Client: The target is a glutathione S-transferase from Actinomycetes.

Target sequence: MTLQHIALESDWQAAQATGTYPISTRGRLIAEEGFMHCSGSPEQRGGVVSRFYADVTEPLLVLTLDEQALAAHGLDVRYEPAVLGGDELFPHVYGGDLPVGCVSQVDPLER

Starting nanobody, numbered sequentially along its chain: DVQLVESGGGLVQPGGSLRLSCAASGRTSGITQMGWFRQAPGKEREFIGAIFWFNNSTYYALSEKGRFTISRDNSKNTLYLQMNSLRPEDTAVYYCAADASGSRGPGMVTYWGQGTLVTVSS

Modelled complex:
Amino acid sequence: MTLQHIALESDWQAAQATGTYPISTRGRLIAEEGFMHCSGSPEQRGGVVSRFYADVTEPLLVLTLDEQALAAHGLDVRYEPAVLGGDELFPHVYGGDLPVGCVSQVDPLER
Amino acid sequence: DVQLVESGGGLVQPGGSLRLSCAASGRTSGITQMGWFRQAPGKEREFIGAIFWFNNSTYYALSEKGRFTISRDNSKNTLYLQMNSLRPEDTAVYYCAADASGSRGPGMVTYWGQGTLVTVSS
């Protein structure tokens, strides 16, 4: 399983300057939501793009997260529902803003 | 907090249509999704469909394909459920629900409305 997050390129660039990435999903801070939204599969990632980023024209990135680095920073991955009435479980990262060192790979999102 | 008030329920004949409304008021800035559930007598509450608040993308339970349409008024915090081709099996109390940011966890209903009764009968 691959743990991934869809990010605006601009948000990721800003995070590299500050050392932490604060975005849970488009338009929502981790501090507001209480966790960071992630995807555990290409199908889940595709669904996030269509649901939250369909009208976004800015460059998007796929951030791959290192679960060992998350644990080392005290962050916890929980698999939970993401939508009302849905049984599908999505990985969510709890414990605060994401340290940039928890990102092991950054790829452009092709669409 | 957020208050959800449903309206538009009533008695309708089989094959008929109804449009339900749900007005959201209060501290609505944290709402991420709103949707509709229903509960028929003696059954568990059943999800119908919902809408993501920021981009109006809708999604539905598989069992409700084609007859029900969810929409919202872009200028108001009002959610709609258009129900067509109604059948006696659609008789239920219909609830508006909202998922909002906070400590509840994702995909869980933060606020429920009081419900509006829809009866489909000859």

Where is the site?

Consultant: It spans the target's Pro81–Gly86 loop, including hydrophobic Val83 and Leu84, helical Arg51 and Phe52, the charge-rich Thr25–His37 stretch, and strands bearing Glu80 and Tyr94. All structures and outcomes here are computed, with no experimental check.

Client: Do Gly30→His, Phe54→Tyr and Val109→Thr make this a weaker binder?

Consultant: Yes, predicted weaker, so the starting design stays. Binder Phe54 originally rests against target Arg26 and Phe52, while the other two only graze the site. The mutant has no reliable pose, so contacts cannot explain the loss.

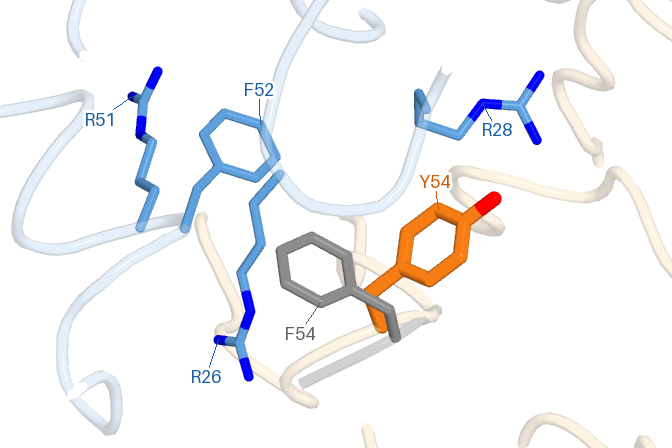
Phe54→Tyr is overlaid on the earlier pose, old side chain gray and new orange, with target Arg26, Arg28, Arg51 and Phe52 blue. Here and below, any dashes link polar atoms that lie close in one sampled model; the text counts only contacts that most of the models share.

Client: I only have budget for improvements. Do Phe54→Ile and Asp99→Leu qualify?

Consultant: They qualify; predicted binding rises, making this the current lead. Binder Ile54 keeps the contact with target Arg26, and Leu99, like the aspartate, lies against target Leu84. Removing a charge beside that leucine plausibly helps, though neither mutation is tested alone.

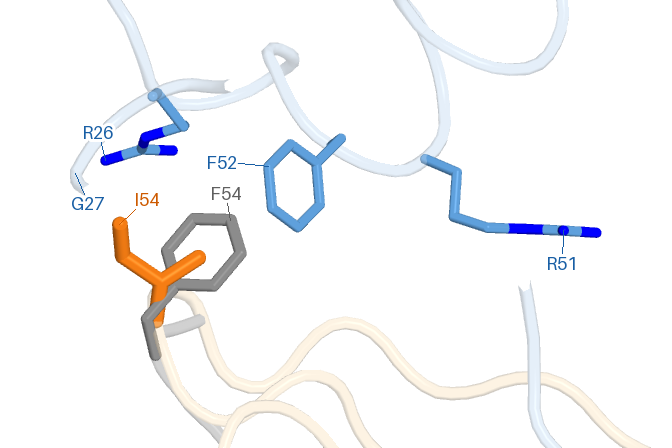
Phe54→Ile is shown with target Arg26, Arg51 and Phe52.

Client: Would I regret ordering Gln33→Met, Ser57→Arg and Pro106→Gly?

Consultant: Probably; modelled binding worsens. Methionine cannot replace the glutamine's hydrogen bonds to the backbone of target Ala82 and Leu84, and glycine gives up the proline's packing against target Glu80, Pro81 and His92. The arginine's new hydrogen bond to target Ser50 apparently does not compensate.

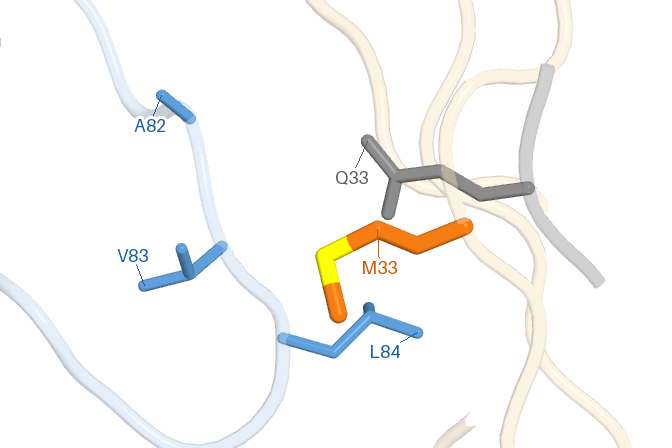
Gln33→Met is shown with target Ala82, Val83 and Leu84.

Client: Say we engineer in Phe52→Tyr and Ser57→Glu. Gain, loss or no real change?

Consultant: A large predicted loss. In the current lead, binder Phe52 nestles against target Arg51, Phe52 and Val83, and binder Ser57 skims that arginine. The mutant cannot be placed with confidence, leaving the cause unclear.

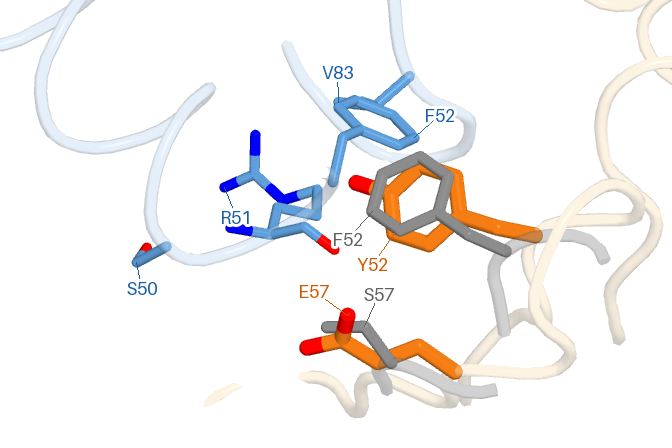
Phe52→Tyr and Ser57→Glu appear with target Ser50, Arg51, Phe52 and Val83.

Client: How do Phe52→Tyr, Tyr59→Phe and Met108→Leu alter recognition?

Consultant: Predicted recognition improves, and all three are kept. Binder Leu108 reaches target Pro81, Ala82 and Val83, where methionine has no stable contact. That may outweigh position 59 losing its hydrogen bond to target Leu84. Binder Tyr52 still meets target Arg51 and Phe52, suggesting the previous loss involves the glutamate or that particular pairing.

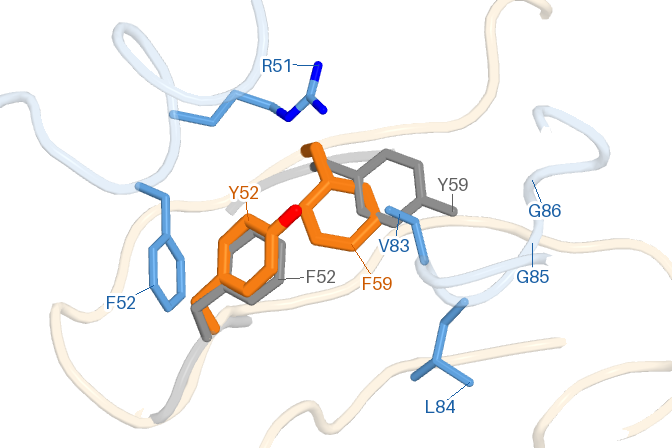
Phe52→Tyr and Tyr59→Phe appear with target Arg51, Phe52 and Val83–Gly86.

Client: Might Gly30→Arg and Pro106→Asp weaken binding?

Consultant: It is predicted stronger, in fact, and both carry forward. Binder Arg30 hydrogen-bonds to target Arg28 through its backbone, so its charge is no obvious explanation. Binder Asp106 only brushes target Tyr94, replacing a proline that by now lacks a steady partner. Added packing elsewhere, including binder Phe37 against target Leu84, may contribute.

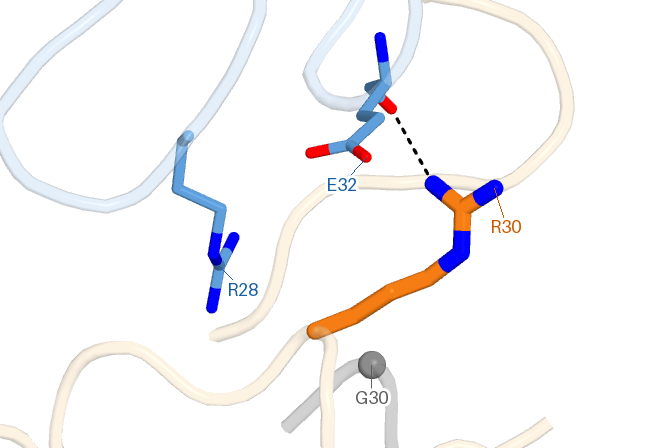
Gly30→Arg is shown with target Arg28 and Glu32.

Client: Do Gln33→Ser and Met34→Pro earn a place in my budget?

Consultant: They do; computed binding goes up, giving a new current lead. Binder Ser33 keeps the hydrogen bond to target Leu84's backbone, drops the one to Ala82, and fits against Val83 and Leu84. Position 34 stays marginal. Binder Ser29 and Thr32 gain hydrogen bonds to target Glu32 and Glu33 respectively, perhaps because the first binding loop, CDR1, settles differently.

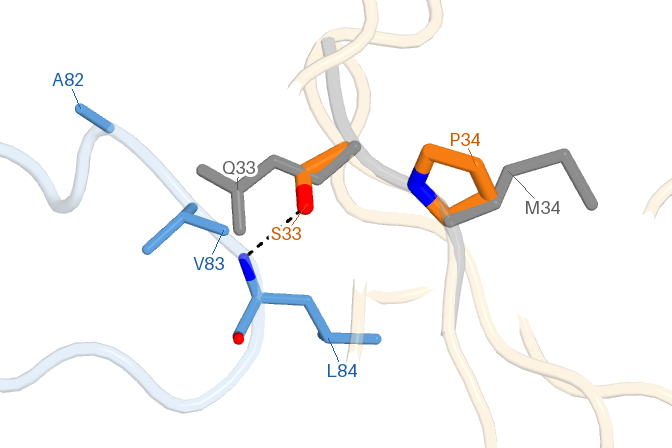
Gln33→Ser and Met34→Pro appear with target Ala82–Leu84, the old binder overlaid on the new pose.

Client: Are Ile54→Phe and Leu99→Asp something I'd regret?

Consultant: Probably; expected binding gets far worse, with no dependable pose. In the current lead, the isoleucine contacts target Thr25, Arg26 and Phe52, and the leucine covers target Pro81, Val83 and Leu84. Returning a charge to that hydrophobic patch could be costly, but the two positions again change together.

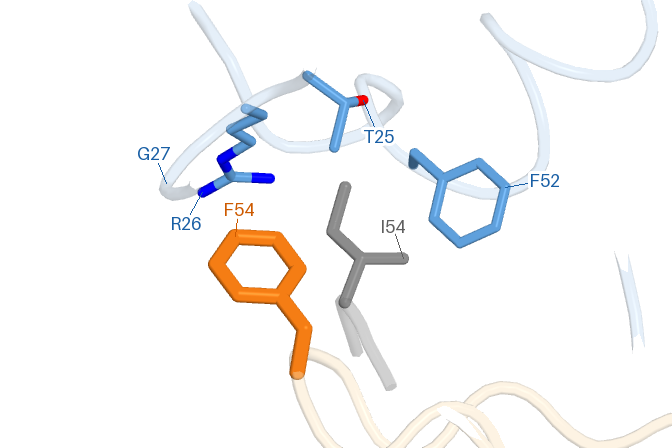
Ile54→Phe is shown with target Thr25, Arg26 and Phe52.

Client: Suppose we add Ser33→Ala and Ser101→Pro. Gain or loss?

Consultant: A large predicted loss, and no trustworthy pose. The two serines donate hydrogen bonds to the target backbone at Leu84 and Glu33 respectively. Neither replacement has a hydroxyl to do so, and proline may also constrain the third binding loop, CDR3.

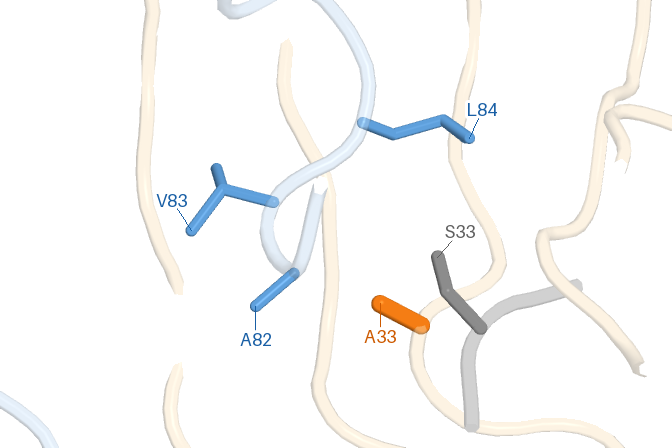
Ser33→Ala is shown with target Ala82, Val83 and Leu84.

Client: What do Thr32→Ser and Phe59→Tyr do to recognition?

Consultant: It worsens sharply in the prediction. Binder position 32 loses its hydrogen bond to target Glu33 despite keeping a hydroxyl; threonine's methyl may help orient it. Position 59 loses its packing against target Val83, Gly85 and Gly86. Tyrosine engages this loop in earlier designs, so its fit seems to depend on context.

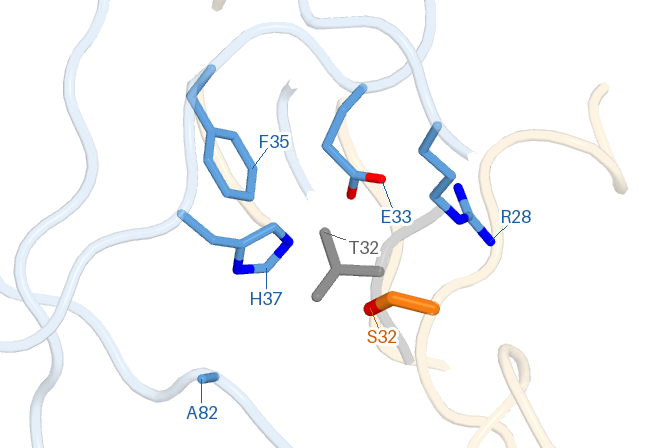
Thr32→Ser is shown with target Arg28, Glu33, Phe35 and Ala82.

Client: Would Tyr52→Phe and Asp106→Pro give a weaker binder?

Consultant: Yes, predicted far weaker. Binder position 52 loses target Ala82, while proline trades a glancing contact with target Arg78 for packing against Tyr94. Those changes hardly explain the drop, though binder Ser29 also lets go of target Glu32.

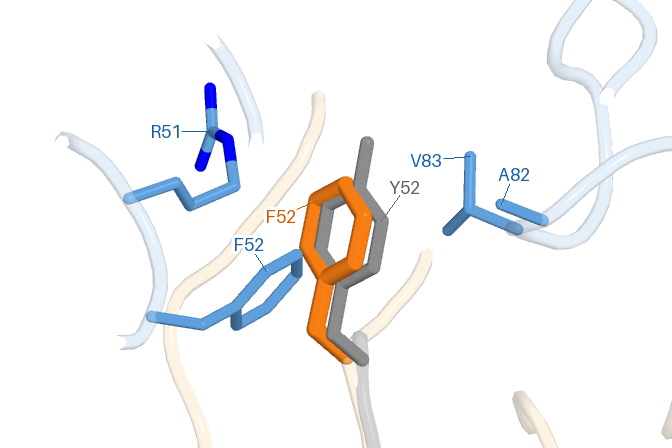
Tyr52→Phe is shown with target Arg51, Phe52, Ala82 and Val83.

Client: Do Ser33→Leu, Ser101→Ala and Asp106→Gly qualify for funding?

Consultant: They don't; modelled binding falls steeply, and the placement is uncertain. Both hydroxyls that bond to target Leu84 and Glu33 disappear again, and leucine may crowd the space serine occupies. The aspartate has only a faint contact with target Arg78 to lose.

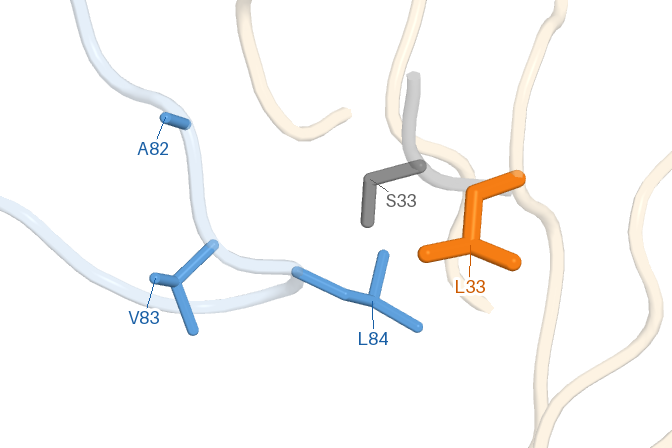
Ser33→Leu is shown with target Ala82, Val83 and Leu84.

Client: Would I be sorry to order Ile31→Val and Leu108→Tyr?

Consultant: Probably; predicted binding is much worse. Valine preserves the backbone hydrogen bond to target Arg28. Tyrosine still touches target Phe35, but position 108's backbone bonds to target Glu80 and Tyr94 vanish, perhaps because the larger ring displaces the main chain.

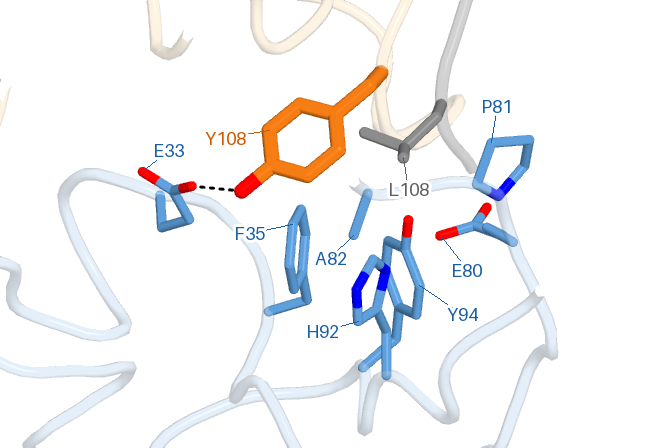
Leu108→Tyr is shown with target Phe35, Glu80, Ala82, His92 and Tyr94.

Client: Say we introduce Asn55→Gly, Phe59→Asn and Ser101→Gly. Gain, loss or neither?

Consultant: A large computed loss. The glycines give up hydrogen bonds to the backbone of target Arg51 and Glu33, and binder Asn59 merely skirts target Gly85 and Gly86, where the ring lies snugly. All three contacts thin out, so no single mutation takes the blame.

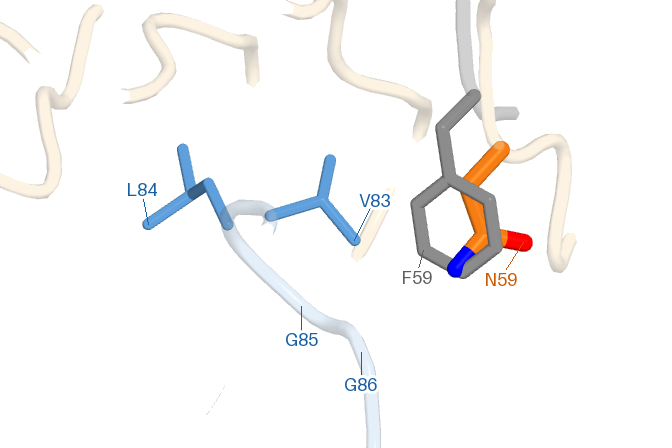
Phe59→Asn is shown with target Val83–Gly86.

Client: How does recognition respond to Asn55→Ile and Leu99→Asn?

Consultant: It is predicted to worsen greatly, with no convincing pose. Isoleucine cannot supply the side-chain hydrogen bond to target Arg51's backbone, and asparagine puts a polar amide where leucine meets target Pro81, Val83 and Leu84. Either mismatch could matter.

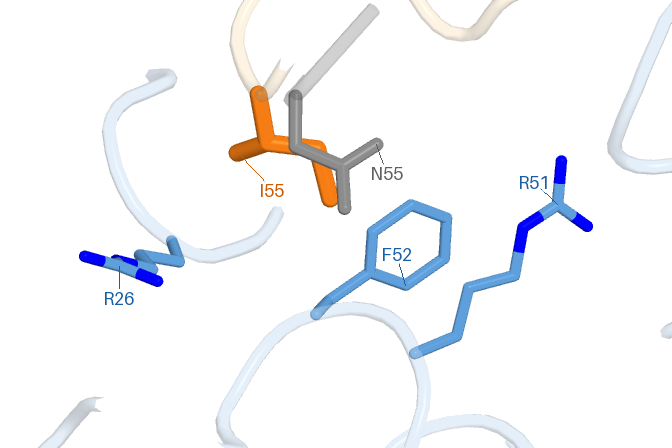
Asn55→Ile is shown with target Arg26, Arg51 and Phe52.

Client: I wonder whether Ser33→Ala and Asp106→Gly weaken the binder.

Consultant: Yes, substantially, by prediction. Alanine loses the hydrogen bond to target Leu84 and scarcely reaches it, while position 106 remains peripheral. Binder Ser29 and Thr32 also lose their bonds to target Glu32 and Glu33, suggesting that CDR1 shifts.

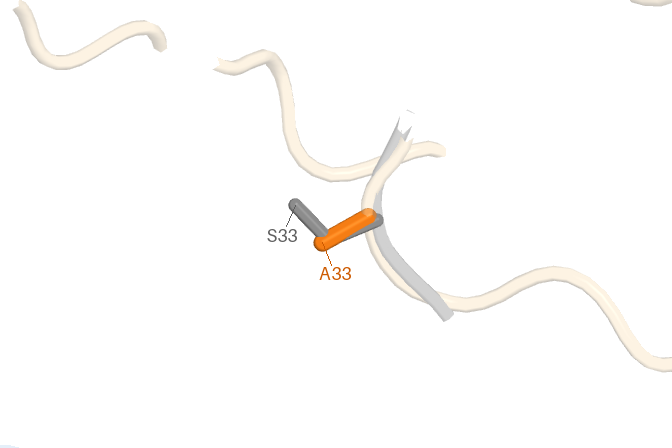
Ser33→Ala is shown with the old binder overlaid on the new pose and no target residue near enough to draw.

Client: Are Tyr52→Phe and Asn55→Asp worth my budget?

Consultant: No; expected binding drops a long way. Binder Asp55 forms a salt bridge with target Arg51 but loses the bond to its backbone, and position 52 loses target Val83. A hydrogen-bond donor may suit position 55 better than a charge, although Tyr52→Phe clouds the comparison.

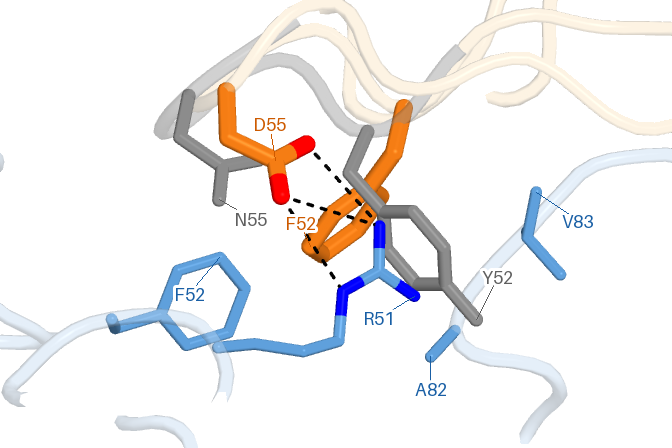
Tyr52→Phe and Asn55→Asp appear with target Arg51, Phe52, Ala82 and Val83.

Client: With Arg30→Asn and Asp106→Tyr, is there a gain or a loss?

Consultant: A large predicted loss. Before and after, position 30 only grazes target Arg28, Glu32 and Glu33, and position 106 target Arg78. Binder Ser29 loses its hydrogen bond to target Glu32, but otherwise the contacts explain little.

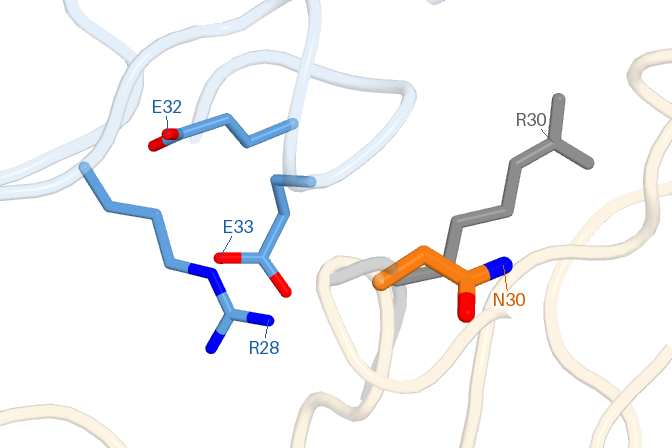
Arg30→Asn is shown with target Arg28, Glu32 and Glu33.

Client: Which design comes out best?

Consultant: The current lead, predicted to bind far better than the start, with a confidently modelled interface. It carries Gly30→Arg, Gln33→Ser, Met34→Pro, Phe52→Tyr, Phe54→Ile, Tyr59→Phe, Asp99→Leu, Pro106→Asp and Met108→Leu.

Its sequence: DVQLVESGGGLVQPGGSLRLSCAASGRTSRITSPGWFRQAPGKEREFIGAIYWINNSTFYALSEKGRFTISRDNSKNTLYLQMNSLRPEDTAVYYCAALASGSRGDGLVTYWGQGTLVTVSS

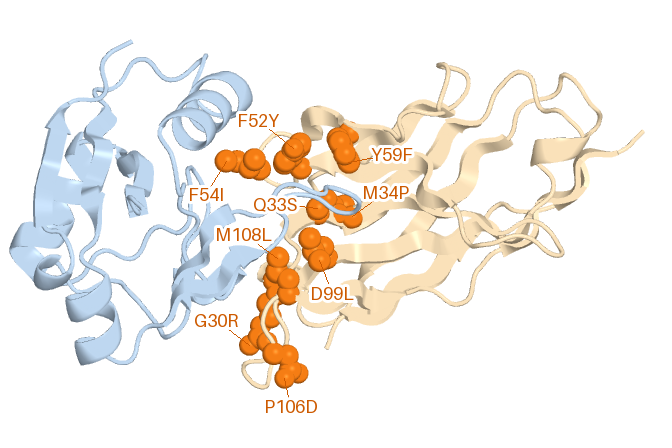
The whole final complex shows the target pale blue, the binder pale orange and the changed side chains as orange spheres.

Client: So what does this target want from a binder?

Consultant: The predictions favor hydrophobic side chains around the target's Val83–Leu84 loop, supplied by binder Phe37, Phe47, Ala50, Phe59 and Leu99. They also favor aromatic Tyr52 and aliphatic Ile54 against target Phe52, and leucine at binder position 108, its backbone bonded to target Glu80 and Tyr94.

Around that core they favor small hydrogen-bond donors: binder Ser29, Ser33, Asn55 and Ser101 to the target backbone, and Thr32 to target Glu33. They disfavor mutants that remove those donors, make position 99 polar or put tyrosine at 108. Mutants replacing binder Arg30 or Asp106 also fare poorly, despite the sparse contacts there. Because the mutations come in groups, each single-position preference remains an inference.